Client: This site mixes charges of both signs with nonpolar patches, so a binder faces arginines, glutamates, prolines and a tryptophan on one surface. The target is S-adenosylmethionine tRNA ribosyltransferase from Xanthomonadales, possibly just one domain of it.

Target sequence: MSARTRECLLALLRDNRDAGICPSEAARELAGQLGTEWRDLMRPVRLVAAELAREGRLEIRQDGKRVDILDARGPLRLHYRGW

Starting nanobody: QVQLQESGGGLVQAGGSLRLSCAASGRTFSELVLGWYRQAPGKERELVATILPRGRTIYADSVRGRFTIARDNAKNTVYLQMNSLNPEDTAVYYCNADEMLLDDDYWLTYWGQGTQVTVSS

The predicted pose of the binder on its target:
């Protein structure tokens, strides 16, 4: 599960470099692959996004500005930081 | 607050095509996540396709390459073009809209009443 979630997230981030994605977009994409309810995938997606951010593989933004996930309230965008 | 009405269902031969339409009423159509789900007898409702406000599309693997979802914000309408239909596509198809109220944790979900699609062999 987490390896598949990680692969899905990285692929979406690479394909959406300009606008980024919100976490629900990843959950919805993964739900389409697995045939499950996207809301049930939100927690796994958020956990993997946090891991990728710690690894420097993605950046979390709010209103176009980089934020720490602990400081953010409201809609978030996840942006690719490939290395 | 958002009302959805499907049309375009019916009986079609295997290999055929059908186009579903869903008209939405409401002030926030362009910001909605729109989609189609289906439910065959004895099965749970499953995702068919989703289209995001910015136009990105998501498909269930079972329909990828055969079905196309599109939105027309000027007409408050979402469409599902279904090609290469087979009997396993037989189901009631439901139009769906999700409205983000605050963030990714707070959504309202709206459903149409459904339209029957029957694919004969």
């Amino acid at each position: 599960m987490s390896a598949r979630t990680r692969e899905c997230l990285l692929a979406l981030l690479r394909d959406n470099r300009d606008a980024g994605i919100c976490p629900s977009e990843a959950a919805r994409e993964l739900a389409g692959q697995l045939g499950t309810e996207w809301r049930d995938l939100m927690r796994p997606v958020r956990l993997v996004a946090a891991e990728l951010a710690r690894e420097g593989r993605l950046e979390i933004r709010q209103d176009g500005k980089r934020v720490d996930i602990l400081d953010a309230r409201g809609p978030l965008r996840l942006h690719y930081r490939g290395w | 607050q958002v009302q959805l009405q499907e049309s375009g269902g019916g009986l079609v031969q295997a290999g055929g095509s059908l186009r579903l339409s869903c008209a939405a009423s409401g002030r926030t159509f362009s910001e909605l996540v729109l989609g189609w789900y289906r439910q065959a007898p004895g099965k749970e409702r499953e995702l068919v396709a989703t289209i995001l406000p910015r136009g990105r599309t998501i498909y269930a693997d079972s329909v990828r390459g055969r079905f196309t979802i599109a939105r027309d914000n000027a007409k408050n309408t979402v469409y599902l073009q279904m090609n290469s239909l087979n009997p396993e596509d037989t189901a009631v198809y439901y139009c769906n809209a999700d409205e983000m109220l605050l963030d990714d944790d707070y959504w309202l979900t709206y459903w149409g009443q459904g339209t029957q699609v029957t694919v004969s062999s």

How do they meet?

Consultant: Every structure and outcome here is a computed prediction, with no experiment behind it. Numbering is sequential along each chain rather than by an antibody scheme, and residues are the binder's unless I assign them to the target.

CDR1 touches target Arg28, while CDR2 faces target Glu25 and Glu29. CDR3 reaches the target's helical Arg28, Arg39 and Arg46 and its Gly74–Pro75 loop. Each step edits the template, meaning the best design so far.

Client: Is the variant with Leu102Tyr, Asp105Phe and Thr109Ser better, worse or the same as the starting template?

Consultant: Worse, by prediction. In the template's CDR3, Leu102 grazes target Gly74 and Pro75, Asp105 forms a salt bridge with target Arg46, and Thr109 hydrogen-bonds to target Arg39. The variant has no reliable pose, so I cannot say which contacts survive or which edit is responsible.

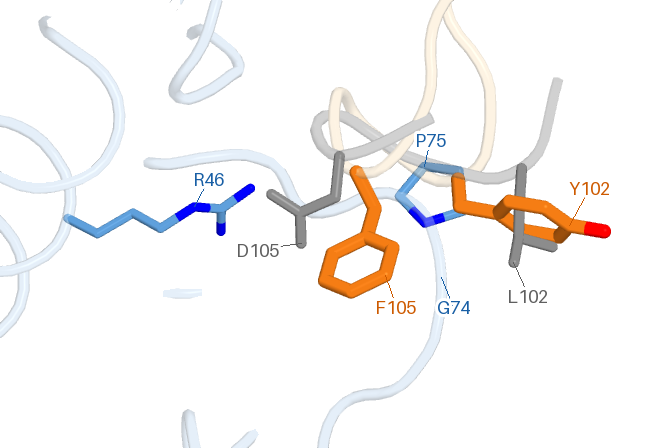
Asp105Phe and Leu102Tyr overlaid on the earlier pose near target Arg46, Gly74 and Pro75, with old side chains gray, new ones orange and target residues blue. In every panel, a dashed line is a polar contact in that particular model; the text follows the consensus of the predictions, so the two can differ.

Client: Does Asp103Lys compromise recognition of the target?

Consultant: Yes, predicted recognition is compromised. Asp103 in CDR3 rests against target Gly74 and Pro75. Lysine is longer and reverses the charge, which may sit badly near an arginine-rich surface, though there is no dependable pose to confirm it.

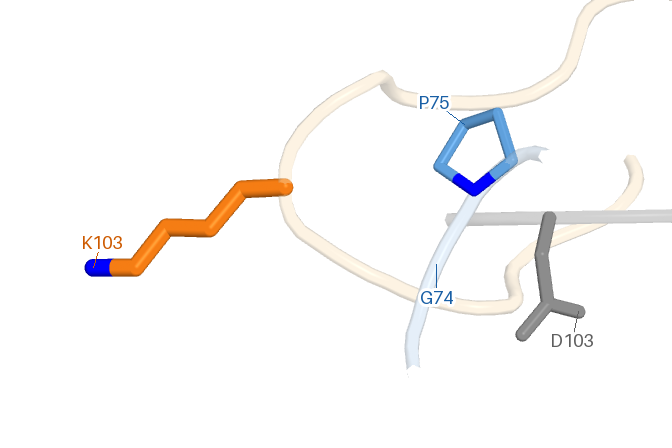
Asp103Lys overlaid on the earlier pose beside target Gly74 and Pro75.

Client: Is binding better after Asp104Thr, or not?

Consultant: No, it is predicted to be worse. Asp104 in CDR3 nestles against target Cys22, Ser24 and Met42, hydrogen-bonding to that serine's backbone and side chain. The variant's placement is uncertain, but the shorter, branched threonine may be unable to reach the same partners.

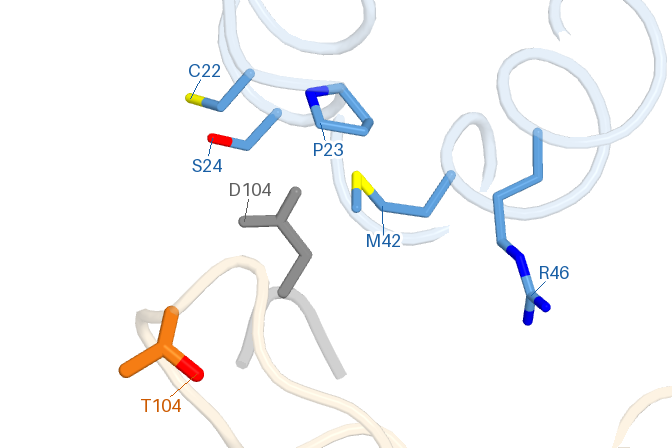
Asp104Thr with target Cys22, Ser24 and Met42.

Client: Does the Asp104Arg variant still hold onto the target as well as before?

Consultant: No, it is expected to hold on less well, and no trustworthy pose emerges. Arginine cannot accept hydrogen bonds from target Ser24 as aspartate can, and it probably brings unwelcome bulk and positive charge near target Arg46.

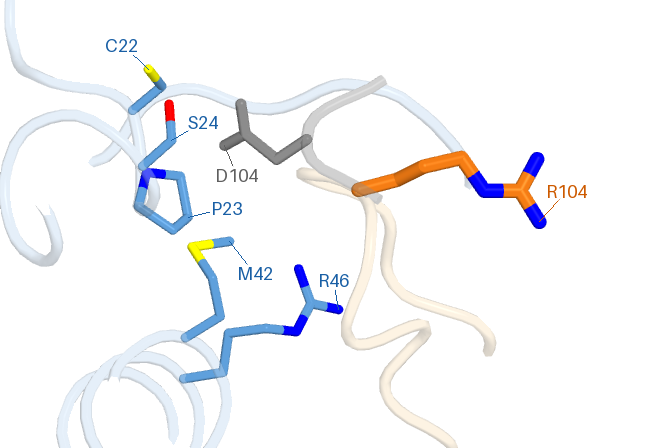
Asp104Arg with target Ser24, Met42 and Arg46.

Client: Is Asp98Arg better, worse or the same for binding?

Consultant: Far worse in the prediction, so the starting design remains the template. Asp98 in CDR3 forms a salt bridge with target Arg28. The variant cannot be placed with confidence, but turning that attraction into repulsion is a likely cause.

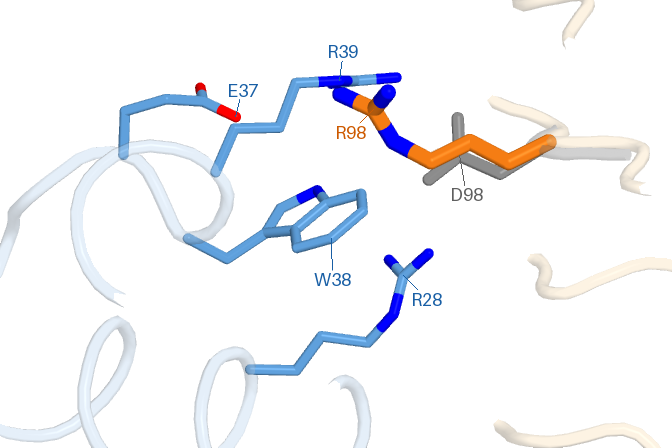
Asp98Arg overlaid on the earlier pose among target Arg28, Trp38 and Arg39.

Client: Do Val33Tyr, Asp104Asn and Leu108Asp together compromise recognition?

Consultant: No, predicted recognition improves, and all three enter the template. Tyr33 in CDR1 lies against target Arg28 as valine does, but offers an aromatic ring, often a good partner for arginine. Asn104 gives up the bonds to target Ser24, settles against target Cys22, Pro23, Pro75 and Leu76, and hydrogen-bonds to that leucine's backbone. Unlike aspartate, its amide can donate a hydrogen bond.

Position 108 in CDR3 has no lasting contact either way, while Asp98 gains a salt bridge to target Arg39. No single edit can take the credit.

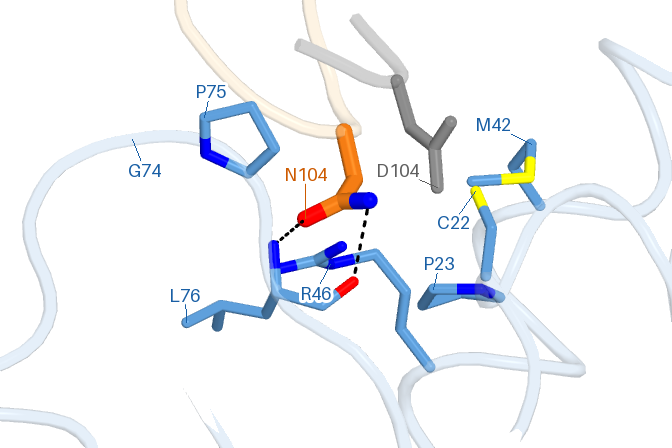
Asp104Asn with target Cys22, Pro23, Pro75 and Leu76.

Client: Is binding better after Leu102Tyr alone, or not?

Consultant: Better, yes, as modelled, and Tyr102 joins the template. Both side chains only brush target Gly74 and Pro75, and Asp98 loses its bridge to target Arg39, so the contacts do not explain the gain.

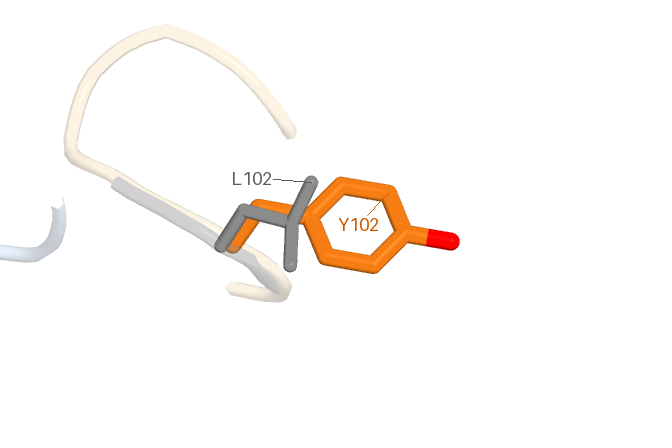
Leu102Tyr, with no target residue near enough to draw.

Client: With Tyr33Arg and Trp107Phe, does the binder hold on as well as before?

Consultant: No, its predicted hold is far weaker, with no credible pose. In the template, Tyr33 contacts target Arg28, and Trp107 in CDR3 spans target Cys22, Ser24, Trp38 and Arg39. Arginine may repel target Arg28, and phenylalanine may leave part of the tryptophan's patch uncovered. Either could account for the loss.

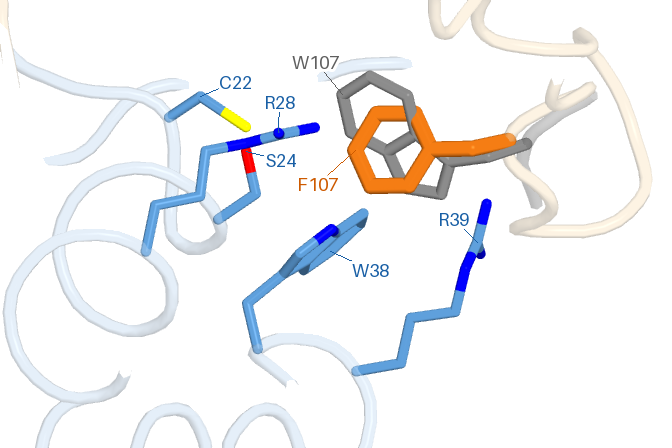
Trp107Phe overlaid on the earlier pose near target Cys22, Ser24, Trp38 and Arg39.

Client: Are Tyr33Glu, Arg56Tyr and Tyr102Met together better, worse or the same as the template?

Consultant: Far worse, by prediction. They remove the ring on target Arg28, the salt bridges from CDR2's Arg56 to target Glu25 and Glu29, and the helpful Tyr102. Glutamate could in principle pair with target Arg28, but the pose is unresolved and the effects cannot be separated.

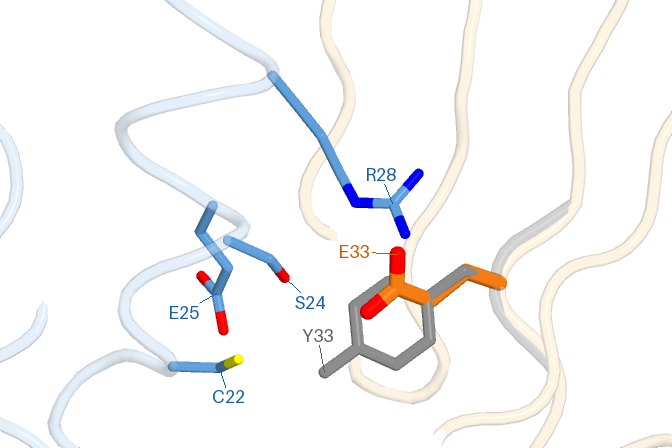
Tyr33Glu overlaid on the earlier pose near target Glu25 and Arg28.

Client: Does Asp103Thr compromise recognition?

Consultant: Yes, predicted recognition suffers greatly. Asp103 sits against target Gly74, whereas threonine only skims that loop. Asn104 and Trp107 both lose target Cys22, and framework Asp61 loses its backbone hydrogen bond to target Gly32, although Asp98 regains target Arg39. Since lysine also fares poorly here, I infer that aspartate helps seat CDR3.

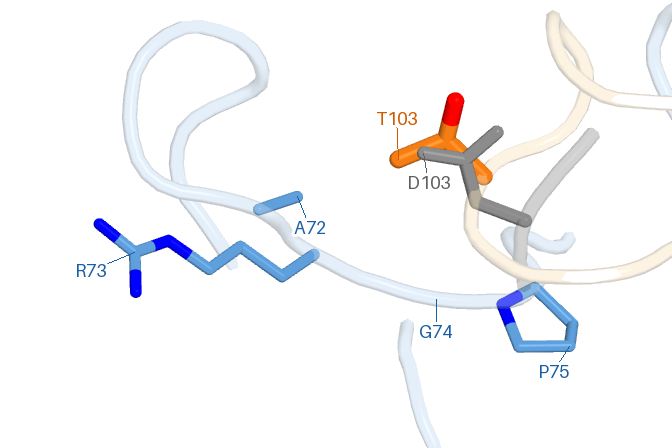
Asp103Thr beside target Arg73, Gly74 and Pro75.

Client: Is binding better after Asp98Val with Thr109Gln, or not?

Consultant: No, computed binding is far worse, and the pose is uncertain. Valine cannot replace Asp98's salt bridge to target Arg28, and glutamine may be too long to reproduce Thr109's hydrogen bond to target Arg39. The blame could lie with either or both.

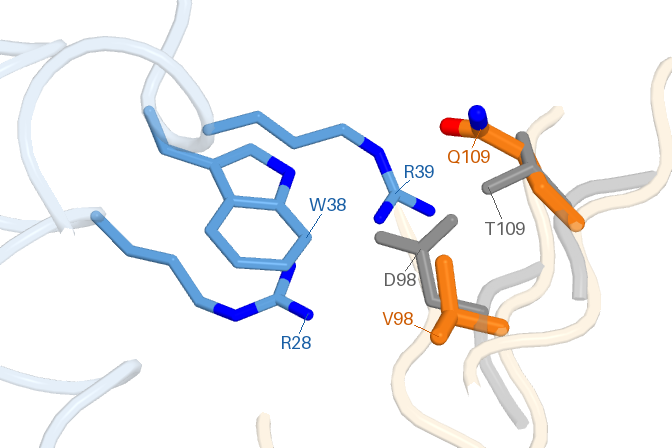
Asp98Val and Thr109Gln overlaid on the earlier pose near target Arg28, Trp38 and Arg39.

Client: Does the Asp105Gln variant hold on as well as before?

Consultant: No, it is predicted to hold on much less well. Glutamine still touches target Arg46 but forfeits the salt bridge, and Trp107 loses its packing against target Cys22 and Arg39. New links from Arg56 to the backbone of target Glu25 and from Asp98 to target Arg39 apparently do not compensate.

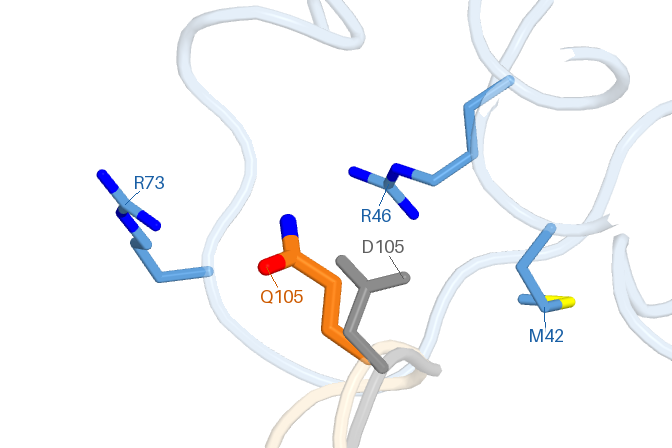
Asp105Gln with target Met42, Arg46 and Arg73.

Client: Is reverting with Tyr33Val and Asn104Asp better, worse or the same?

Consultant: Worse, as modelled, so the template stands. Val33 still meets target Arg28, and Asp104 trades the hydrogen bond to target Leu76 for those to target Ser24. Meanwhile Arg54, Asp61 and Trp107 lose target Ala19, Gly32 and Cys22, respectively. Asp108 is present in both designs, so Tyr33 and Asn104 help as a pair, though their shares are unknown.

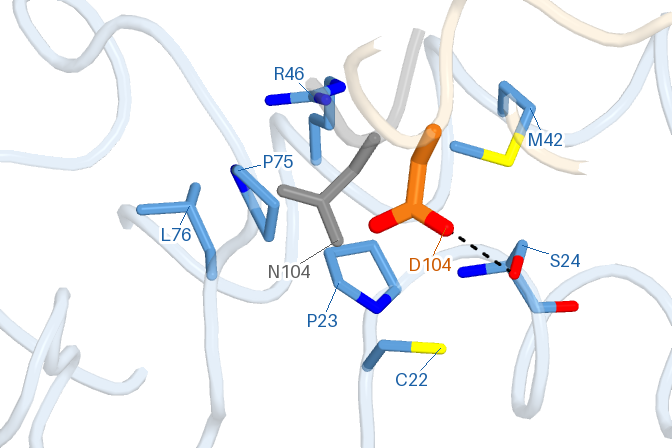
Asn104Asp with target Cys22, Ser24, Met42 and Leu76.

Client: Does Leu52Ile compromise recognition?

Consultant: No, predicted recognition improves, and Ile52 enters the template. Both isomers lean on target Glu25 from CDR2, but now Arg56 packs against that glutamate too. Branching nearer the backbone may make for a closer local fit.

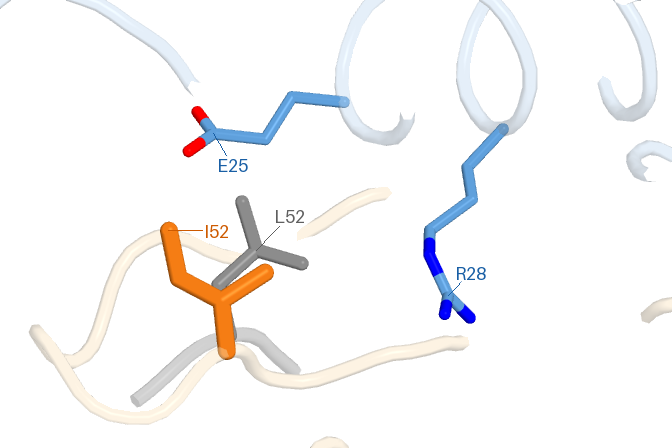
Leu52Ile with target Glu25 and Arg28.

Client: Is binding better after Arg56Leu, Asp98Ser and Thr109Asn, or not?

Consultant: No, it is predicted to be far worse. The template's Arg56 pairs with target Glu25, Asp98 with target Arg28 and Arg39, and Thr109 with target Arg39. The variant adopts a different pose, where Leu56 hardly reaches target Asp40, Ser98 hydrogen-bonds to target Arg43, and Asn109 to the backbone of target Ala72. The lost pairings probably help set the binder's orientation.

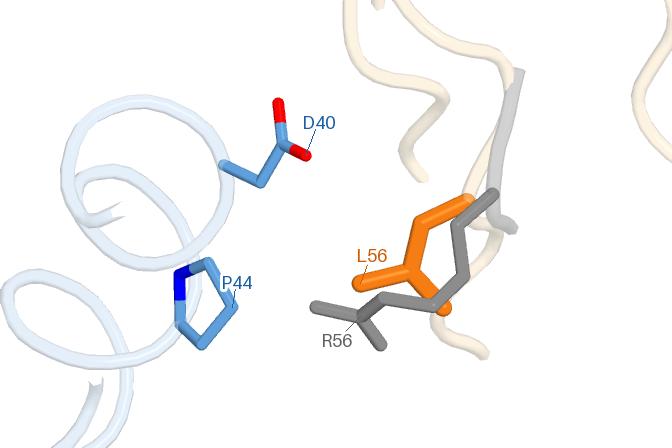
Arg56Leu near target Asp40 and Pro44, with the old binder overlaid on the new pose.

Client: Does the Thr50Gln variant hold on as well as before?

Consultant: Yes, about as well by prediction, so the template keeps Thr50. This CDR2 threonine scarcely meets target Arg28, while glutamine packs against it and adds a hydrogen bond. Asp98 also gains contacts with target Arg28 and Trp38. However, Arg56 loses its packing on target Glu25, and Ile58 and Arg64 lose target Glu29, so gains and losses seem to cancel.

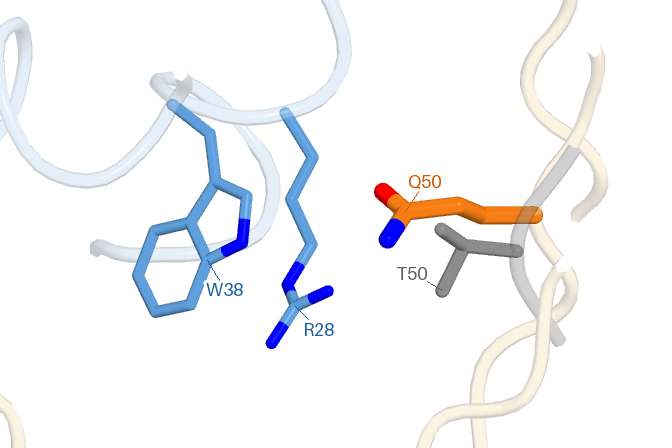
Thr50Gln with target Arg28 and Trp38.

Client: Are Arg56Asn, Ile58Lys and Asp103Thr together better, worse or the same?

Consultant: Far worse in the prediction, with no settled pose. Asparagine gives up Arg56's salt bridge to target Glu25, and lysine replaces a CDR2 isoleucine lying across target Arg28 and Glu29. Asp103Thr is already very damaging alone, so this says little about the other two.

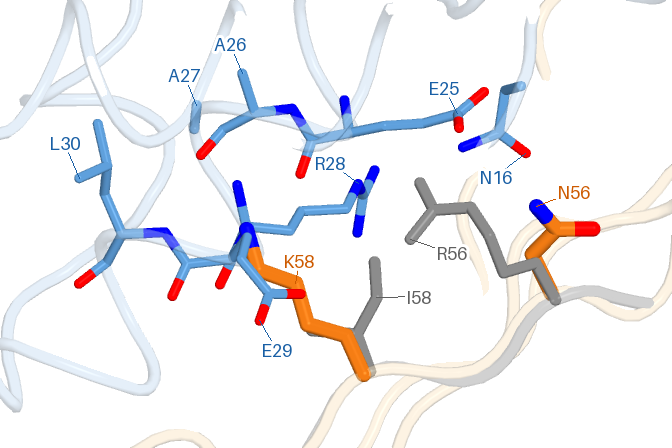
Arg56Asn and Ile58Lys overlaid on the earlier pose near target Glu25, Arg28 and Glu29.

Client: Do Asp105Phe and Thr109Ser compromise recognition?

Consultant: No, predicted recognition improves, and both join the template. Phe105 loses the salt bridge but lies against target Met42 and Arg46, while Ser109 keeps the hydrogen bond to target Arg39. In the framework, Tyr37 gains packing and Arg45 a salt bridge with target Glu37, and Glu46 meets target Gly35. A ring may repay the lost charge through nonpolar contact in a way glutamine cannot, although neither edit is isolated.

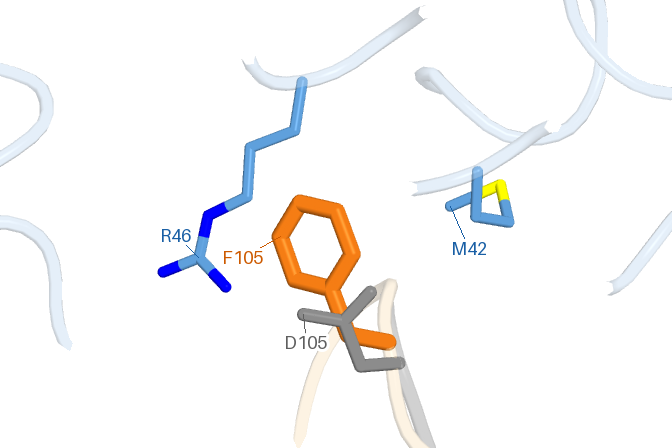
Asp105Phe with target Met42 and Arg46.

Client: Which design is best overall?

Consultant: This last template, predicted to bind far better than the start, with a confidently modelled interface. It carries Val33Tyr, Leu52Ile, Leu102Tyr, Asp104Asn, Asp105Phe, Leu108Asp and Thr109Ser.

Final sequence: QVQLQESGGGLVQAGGSLRLSCAASGRTFSELYLGWYRQAPGKERELVATIIPRGRTIYADSVRGRFTIARDNAKNTVYLQMNSLNPEDTAVYYCNADEMLYDNFYWDSYWGQGTQVTVSS

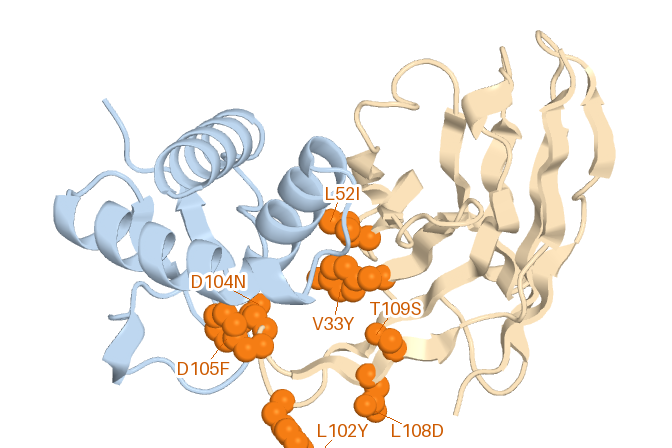
The whole final complex, with the target pale blue, the binder pale orange and side chains that differ from the start as orange spheres.

Client: So what does this target want from a binder?

Consultant: The predictions favor matched charges surrounded by close packing. Target Arg28 takes an acid at 98, with Tyr33 and Ile58 packed around it. Target Glu25 takes Arg56 and the branched Ile52, while framework Arg64 and Arg45 pair with target Glu29 and Glu37.

Along CDR3, they favor aspartate at 103 against target Gly74, a small amide at 104 for the backbone of target Leu76, an aromatic ring at 105 over target Met42 and Arg46, tryptophan at 107 beside target Trp38, and a small hydroxyl at 109 for target Arg39. Tyrosine at 102 helps for reasons that remain unclear. The preferences at 33, 56, 107 and 109, and for Asn104 and Phe105, rest on combined edits and are less certain.

Context matters too, since Leu102Tyr, Asp105Phe and Thr109Ser together worsen the starting design, yet all belong to the best one. The predictions argue against positive charge at 98, 103 or 104, threonine at 103 or 104, and giving up a salt bridge at 105 without new packing to replace it.